The target is a PAS domain-containing protein from Pycnococcaceae.

Target sequence: MSTATPPTSNVRHWARKHAHNSVSDELALALYTRVKGAFVLSDPTLPDTPLVYVSPGFEKMSGYSAAECLGRNCRFLQGPETDQEEVRRIREAVEGKKAVSAHLLNFRKDGEPFINSLHIAPVHSASGSTKFFAGVQLDPGAFVDDSGIAIFRSWSNDVDERRSADFARNSVDLLRTSSHEHSDFPTKERRCHNAILGKIRVTVRTLDIAAMR

Starting minibinder: MSKREETKRYIKFLITRLFVVFLEGKRRGNLTKKQFKKIYKDMLKLKKIFLGKGFKLTEAQKSQLKAAKKKVNQ

The two are predicted to dock like this:
Amino acid sequence: MSTATPPTSNVRHWARKHAHNSVSDELALALYTRVKGAFVLSDPTLPDTPLVYVSPGFEKMSGYSAAECLGRNCRFLQGPETDQEEVRRIREAVEGKKAVSAHLLNFRKDGEPFINSLHIAPVHSASGSTKFFAGVQLDPGAFVDDSGIAIFRSWSNDVDERRSADFARNSVDLLRTSSHEHSDFPTKERRCHNAILGKIRVTVRTLDIAAMR
Amino acid sequence: MSKREETKRYIKFLITRLFVVFLEGKRRGNLTKKQFKKIYKDMLKLKKIFLGKGFKLTEAQKSQLKAAKKKVNQ
Repeated sequence: MSTATPPTSNVRHWARKHAHNSVSDELALALYTRVKGAFVLSDPTLPDTPLVYVSPGFEKMSGYSAAECLGRNCRFLQGPETDQEEVRRIREAVEGKKAVSAHLLNFRKDGEPFINSLHIAPVHSASGSTKFFAGVQLDPGAFVDDSGIAIFRSWSNDVDERRSADFARNSVDLLRTSSHEHSDFPTKERRCHNAILGKIRVTVRTLDIAAMR
Repeated sequence: MSKREETKRYIKFLITRLFVVFLEGKRRGNLTKKQFKKIYKDMLKLKKIFLGKGFKLTEAQKSQLKAAKKKVNQ
């Protein structure tokens, strides 16, 4: 849909060099040792909000090395079938300095598709200004309850056409009833997002306070 | 967000999840033609539910359904 690629090779090169200078070795080490999971930090003060930190968990999930990610906007994970309405919601939330969650179709470096359960939120400095946006990524398949897990596993290992039809009927039943009454899926997913985000925030704040001394 | 918006996003998620299973099967070569047809049929059932609740298909949903249909017809 976009007719232009705002991040050009020159902009991306500059952002990569700047990204090395934007996240101190002390902060990078603290994040590496204290925060587990797939997450990234981006700098909203730089053009196109480039990545300035990439966790080992994100490298594993995406198949891209930190060197391949730094200086780029996360959109490189997207493909032609990615829901652009969800992408727009994310862009608008980032522009408004607000948190947002979405499920996005993404692609690993080797082309394997996955759904990225993405939570993006601002991370403030000790002085209160927005220093980063954190993006926390999860595989939603790990958090689908027994009914949802059975549905996904049936489709992945389907040996019976009748089970596929039952999947659609079961999905209808879930959609007719309150999701809060029949599934912990959004709650468990949200708890994990928040736990990782909380550790990121504490780590950044702690390093900010130490640097002020 | 409203219950209606939660429902919309959940159905979109389910359609996309079926499409991911479809794409994985295509890449790995571990699904039969019958299995691809069944995944596509279930995507169509979710499409009907989506439309029946008054939602409009997104361009992503149209693209996912078109890609799945093309593979099933090959």

All structures and binding outcomes here are computed, not measured.

## F19Y + V21K + E24Y

In the binder's first helix, F19 rests against target E81 and L105, V21 against target W155, and E24 against target P113, near the like-charged E112. The short version for F19Y + V21K + E24Y: predicted binding is worse than for the starting design, which remains the parent.

Y19 gains a hydrogen bond to target E81 and Y24 touches E112, but K21 trades target W155 for I149. The binder shifts, and its R27 loses a salt bridge to E112. Any of the replacements could be responsible.

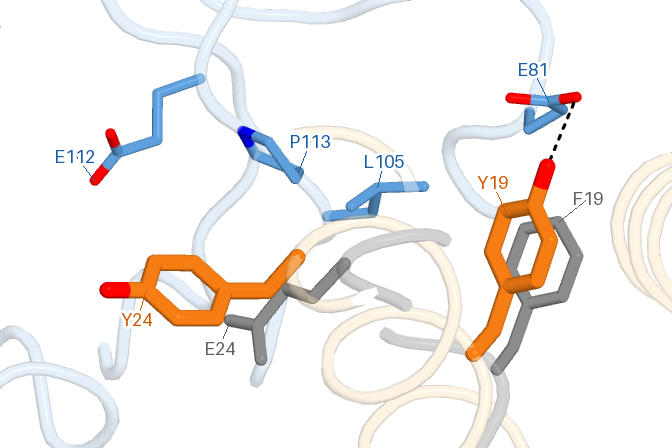
E24Y and F19Y, with old side chains in gray, new ones in orange, and target E81, L105, E112 and P113 in blue. Here and below, any dashes link polar atoms that lie close in one sampled model; some don't hold up in repeat predictions, and the text doesn't count them.

## K12R + F19H + K34G

K12, in helix 1, forms salt bridges with the target's acidic D83, E85 and E86. F19 touches target E81 and L105, and K34, in helix 2, touches target E161. As for K12R + F19H + K34G, the binder is predicted to end up binding far worse.

R12 bridges only to E85, H19 hydrogen-bonds to E81 but leaves L105, and G34 has no steady partner. Weaker pairing with the acidic patch may contribute.

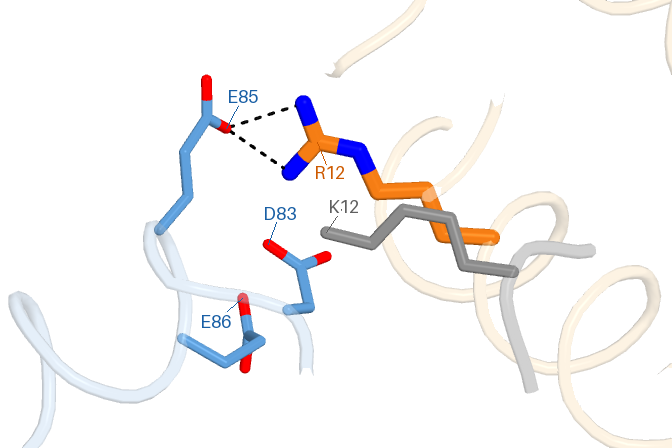
K12R beside target D83, E85 and E86.

## Q64K

Q64, in helix 3, lies against target E81 and hydrogen-bonds to its backbone. If I had to sum up the prediction for Q64K, it'd be far worse.

Lysine keeps those interactions. Elsewhere, binder T58 loses touch with target E85 while binder E5 brings a like charge near it, but this hardly explains so large a drop.

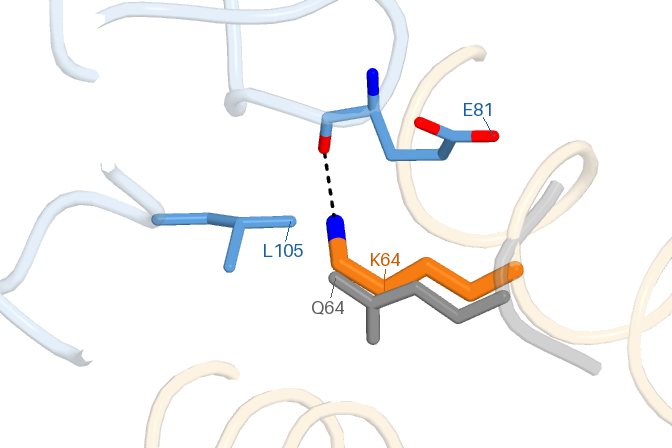
Q64K with target E81 and L105.

## F13M + V21I + I39Y

F13, in helix 1, nestles among target H103, I115, P140 and F185, while V21 and helix 2's I39 share target W155. The short version for F13M + V21I + I39Y: much worse predicted binding.

The binder can't be placed reliably, so its new contacts are unknown. Reshaping several hydrophobic side chains at once may spoil the fit.

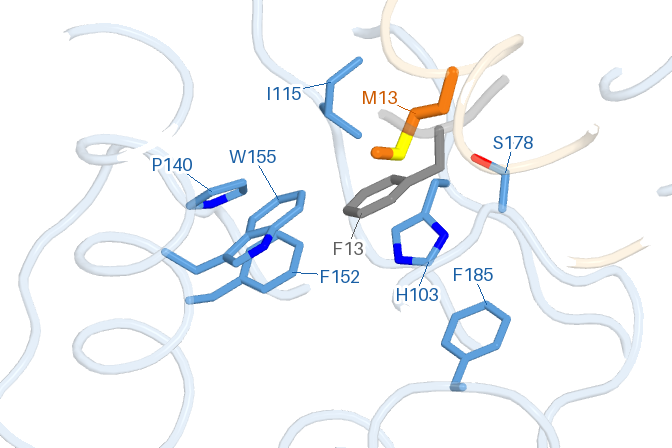
F13M amid target residues including H103, I115, P140 and F185.

## K34R

The parent's K34 leans on target E161. With K34R, the binder is expected to bind about as well as before, and the parent stays.

Arginine finds no lasting partner, which suggests the E161 contact matters little.

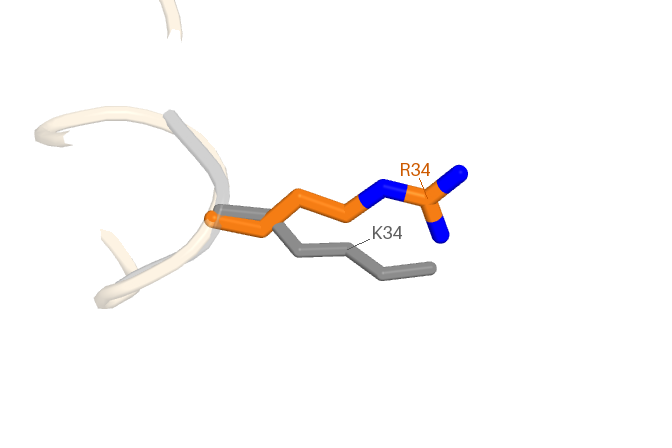
K34R, with the old binder laid onto the new pose and no target residue close enough to draw.

## L23A + D42W + K45M

L23, in helix 1, touches target F107 and P113. In helix 2, D42 meets target W155 and A168, and K45 grazes A168. Summed up briefly, the prediction for L23A + D42W + K45M is far worse.

No trustworthy pose emerges. Alanine may give up useful packing, or tryptophan may crowd the interface.

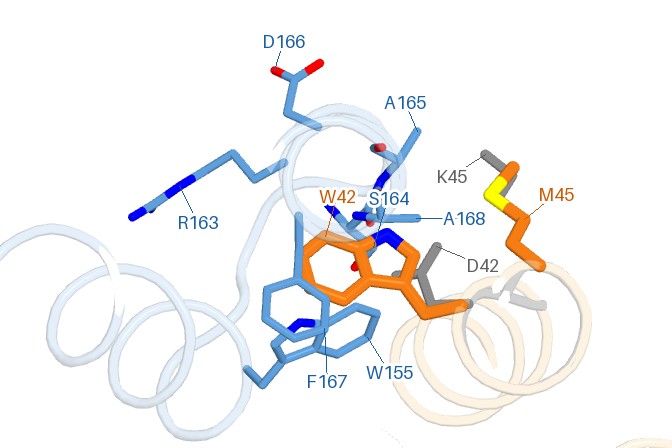
D42W and K45M laid onto the parent's pose, near target W155, F167 and A168.

## R27N

R27, late in helix 1, hydrogen-bonds to the backbone of target D110, lies along G111 and E112, and forms a salt bridge with E112. The short version for R27N: binding is predicted to be far worse.

The pose is uncertain, but asparagine is probably too short to stand in for arginine, and it lacks the charge.

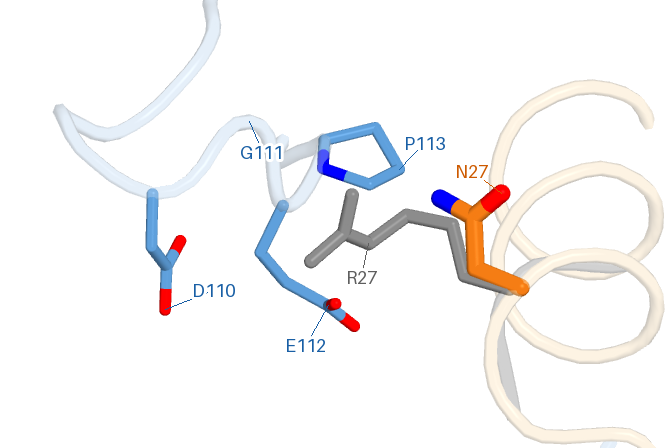
R27N laid onto the parent's pose, beside target D110, G111, E112 and P113.

## R27Q

Here glutamine replaces the same arginine, the partner of target D110, G111 and E112. As for R27Q, modelled binding ends up worse.

Q27 hydrogen-bonds to the backbone of G111 but offers no salt bridge. Its extra length may explain why it costs less than asparagine.

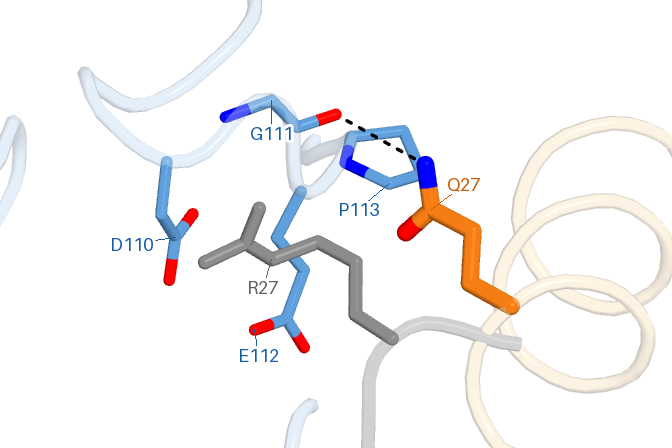
R27Q beside target D110, G111, E112 and P113.

## S63Y

S63, in helix 3, only brushes target P80 and E81. If I had to sum up S63Y, it'd be a large predicted loss.

Tyrosine settles against E81, but the binder shifts, its Q64 losing packing with E81 and its R17 with target I115. The ring may be too bulky here.

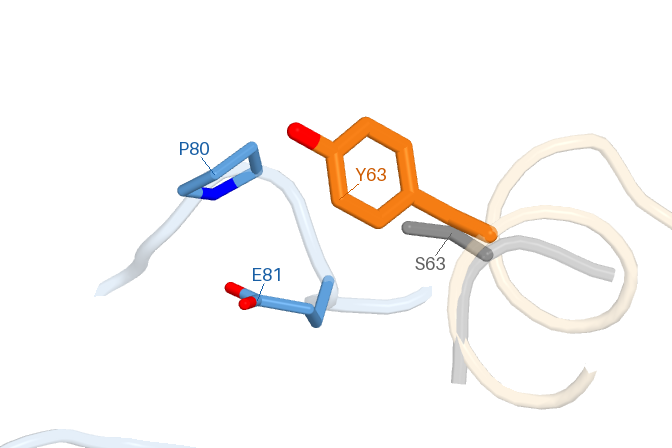
S63Y next to target P80 and E81.

## I11M + R27M + R28K

Along helix 1, I11 touches target L175, while R27 and R28 each form a salt bridge with target E112. The short version for I11M + R27M + R28K: worse predicted binding.

M11 and K28 preserve their predecessors' contacts. M27 still lies along the target but loses the salt bridge and backbone hydrogen bond. That is the likeliest cause, given the other R27 variants.

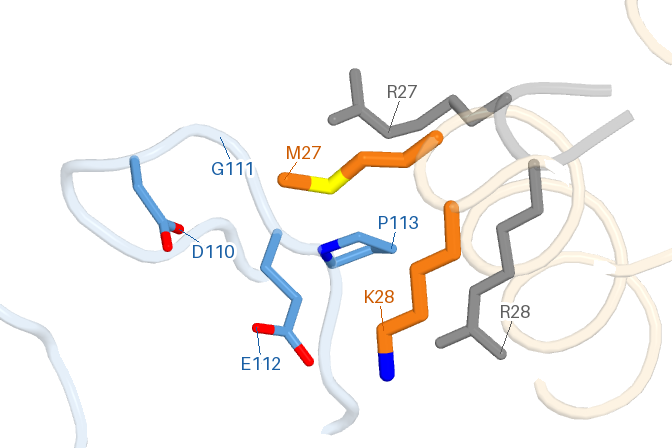
R27M and R28K with target D110, G111, E112 and P113.

## T16L

T16 sits midway along helix 1, against target I115. With T16L, the binder is predicted to bind better, and this variant becomes the parent.

Leucine reaches target H103 as well as I115, so a larger, nonpolar side chain seems to suit these strands. The pose shifts too: binder E6 gains a salt bridge to target R190, while binder K8 and K12 lose theirs to target E85.

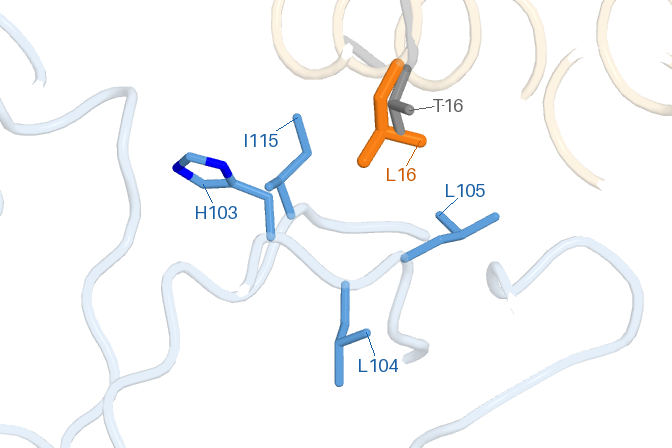
T16L near target H103, L104, L105 and I115, with the old binder laid onto the new pose.

## V21F + L31T + K38Y

In this parent, V21 skims target F167 and A168, while loop residue L31 and helix 2's K38 have no consistent partner. Put briefly, the prediction for V21F + L31T + K38Y is far worse.

There is no dependable pose to inspect. Crowding by the added rings is one possibility.

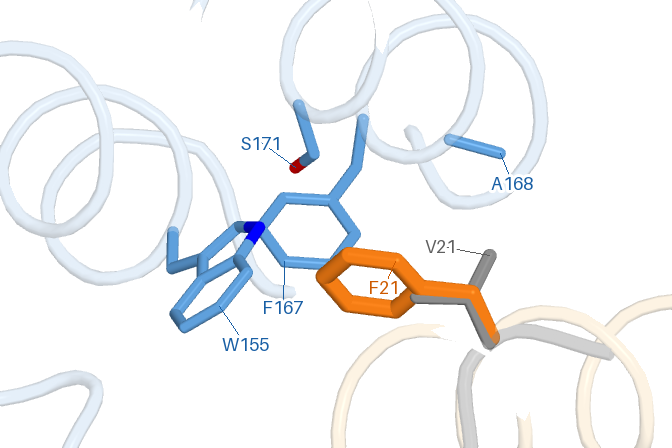
V21F laid onto the parent's pose, near target W155, F167, A168 and S171.

## F19Y + E24R + A67T

F19 touches target E81 and L105, E24 rests on target P113 near the negative E112, and helix 3's A67 makes no steady contact. The short version for F19Y + E24R + A67T: better predicted binding, so all three carry forward.

R24 turns repulsion into a salt bridge with E112 and hydrogen-bonds to P113's backbone, despite the target's R108 nearby. Y19, T67 and the binder's unchanged S63 all hydrogen-bond to E81. The charge reversal is an appealing explanation, but it isn't tested alone, and F19Y also appears in an earlier losing variant.

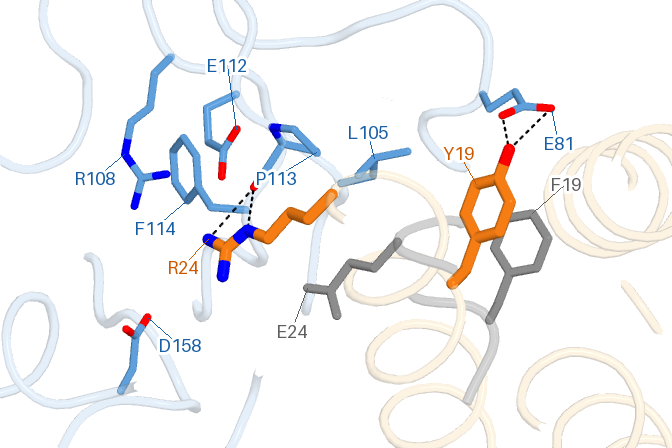
E24R and F19Y with target residues including E81, R108, E112 and P113.

## T7H + F13E + T58K

T7, in helix 1, grazes target H180, and F13 sits among target H103, I115, P140 and F185. Loop residue T58 hydrogen-bonds to target D83 and touches E85. As for T7H + F13E + T58K, computed binding ends up far worse.

The binder adopts a different pose, with H7 free, E13 against target S178 and K58 bridging to E85. A charge probably fits poorly in F13's largely hydrophobic site.

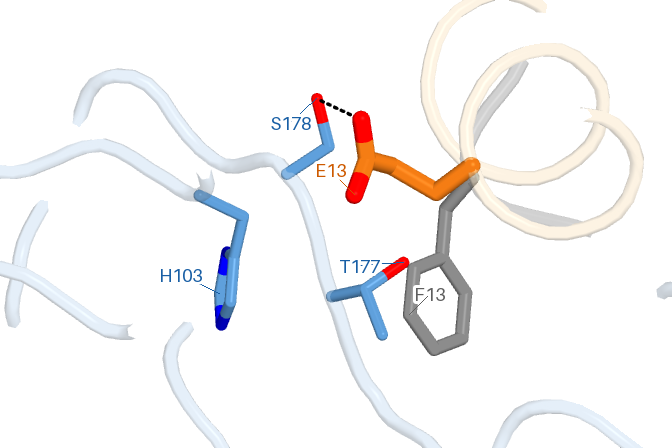
F13E near target H103, T177 and S178, with the old binder laid onto the new pose.

## F13M + R17W + L31A

F13 occupies that same site, R17 touches target I115 and F167 a helical turn away, and L31 brushes target R162. If I had to sum up the prediction for F13M + R17W + L31A in a word, it'd be neutral. The parent stays.

M13 keeps only target H103 and F185. W17 spreads across target P140, G141, V144, F152, F167 and F185 and hydrogen-bonds to S164, perhaps making up for what methionine loses.

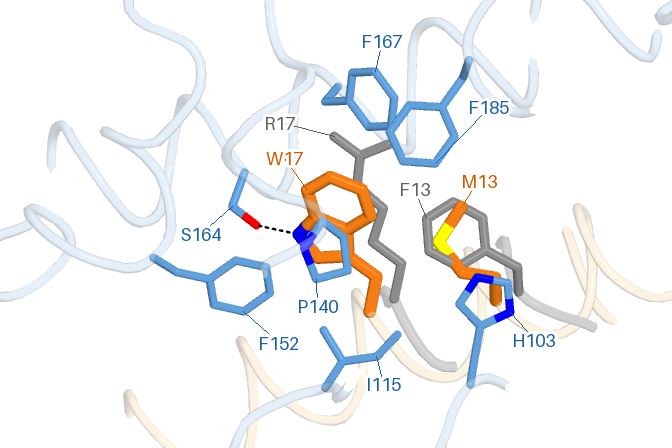
R17W and F13M among target residues including H103, P140, F152, F167 and F185.

## F13Y

This replacement adds a hydroxyl to the ring touching target H103, I115, P140 and F185. The short version for F13Y: little predicted change, and no new parent.

Tyrosine holds H103 and I115 but lets go of P140 and F185. An aromatic ring against the strands may be enough.

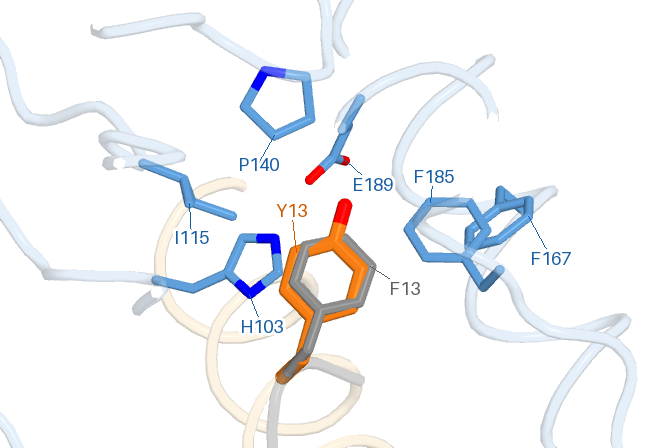
F13Y with target residues including H103, I115, P140 and F185.

## F13M + R17V + L18V

F13 and R17 share target I115, and the adjacent L18 touches target A168. With F13M + R17V + L18V, the binder is predicted to end up binding far worse.

The pose shifts, leaving M13 on target H103 and F185, V17 on I115, and both valines on target F152. Since F13M is tolerated alongside a large W17, the small valines may leave this region underfilled. Valine is also a poor helix former.

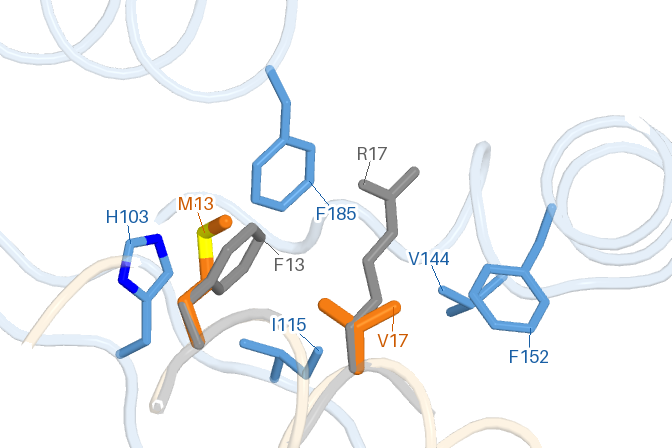
F13M and R17V near target H103, I115, F152 and F185, with the old binder laid onto the new pose.

## What the target wants

The best design carries T16L + F19Y + E24R + A67T. It is predicted to bind far better than the start, with a confidently modelled interface.

Final sequence: MSKREETKRYIKFLILRLYVVFLRGKRRGNLTKKQFKKIYKDMLKLKKIFLGKGFKLTEAQKSQLKTAKKKVNQ

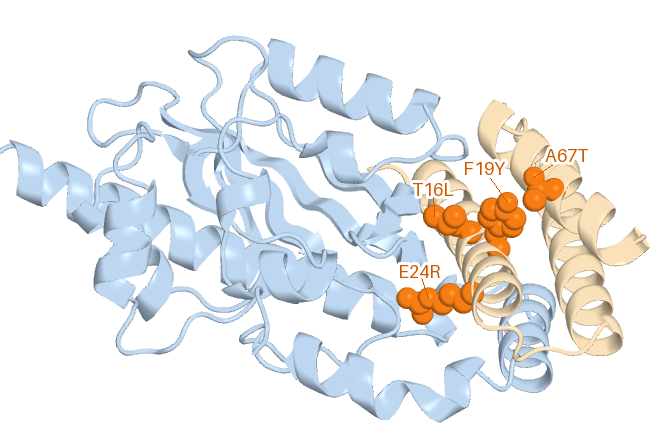
The final complex, with the target in pale blue, the binder in pale orange and side chains that differ from the start as orange spheres.

The predictions favor a first helix with a well-filled hydrophobic center: an aromatic ring at binder position 13 and leucine at 16 against target H103 and I115, probably with a large side chain at 17. Around that center they favor positive charges facing acids, with binder R9 and K12 near target E86, and binder R24, R27 and R28 near target E112. The evidence is firmest for R27, where every replacement tried fares worse.

Target E81 appears to welcome hydrogen bonds from binder Y19, S63, Q64 and T67, though neither tyrosine at 63 nor lysine at 64 suits it. More tentatively, because these replacements come in groups, the predictions argue against a negative charge at binder position 13, valines at 17 and 18, and added bulk at 21 or 42.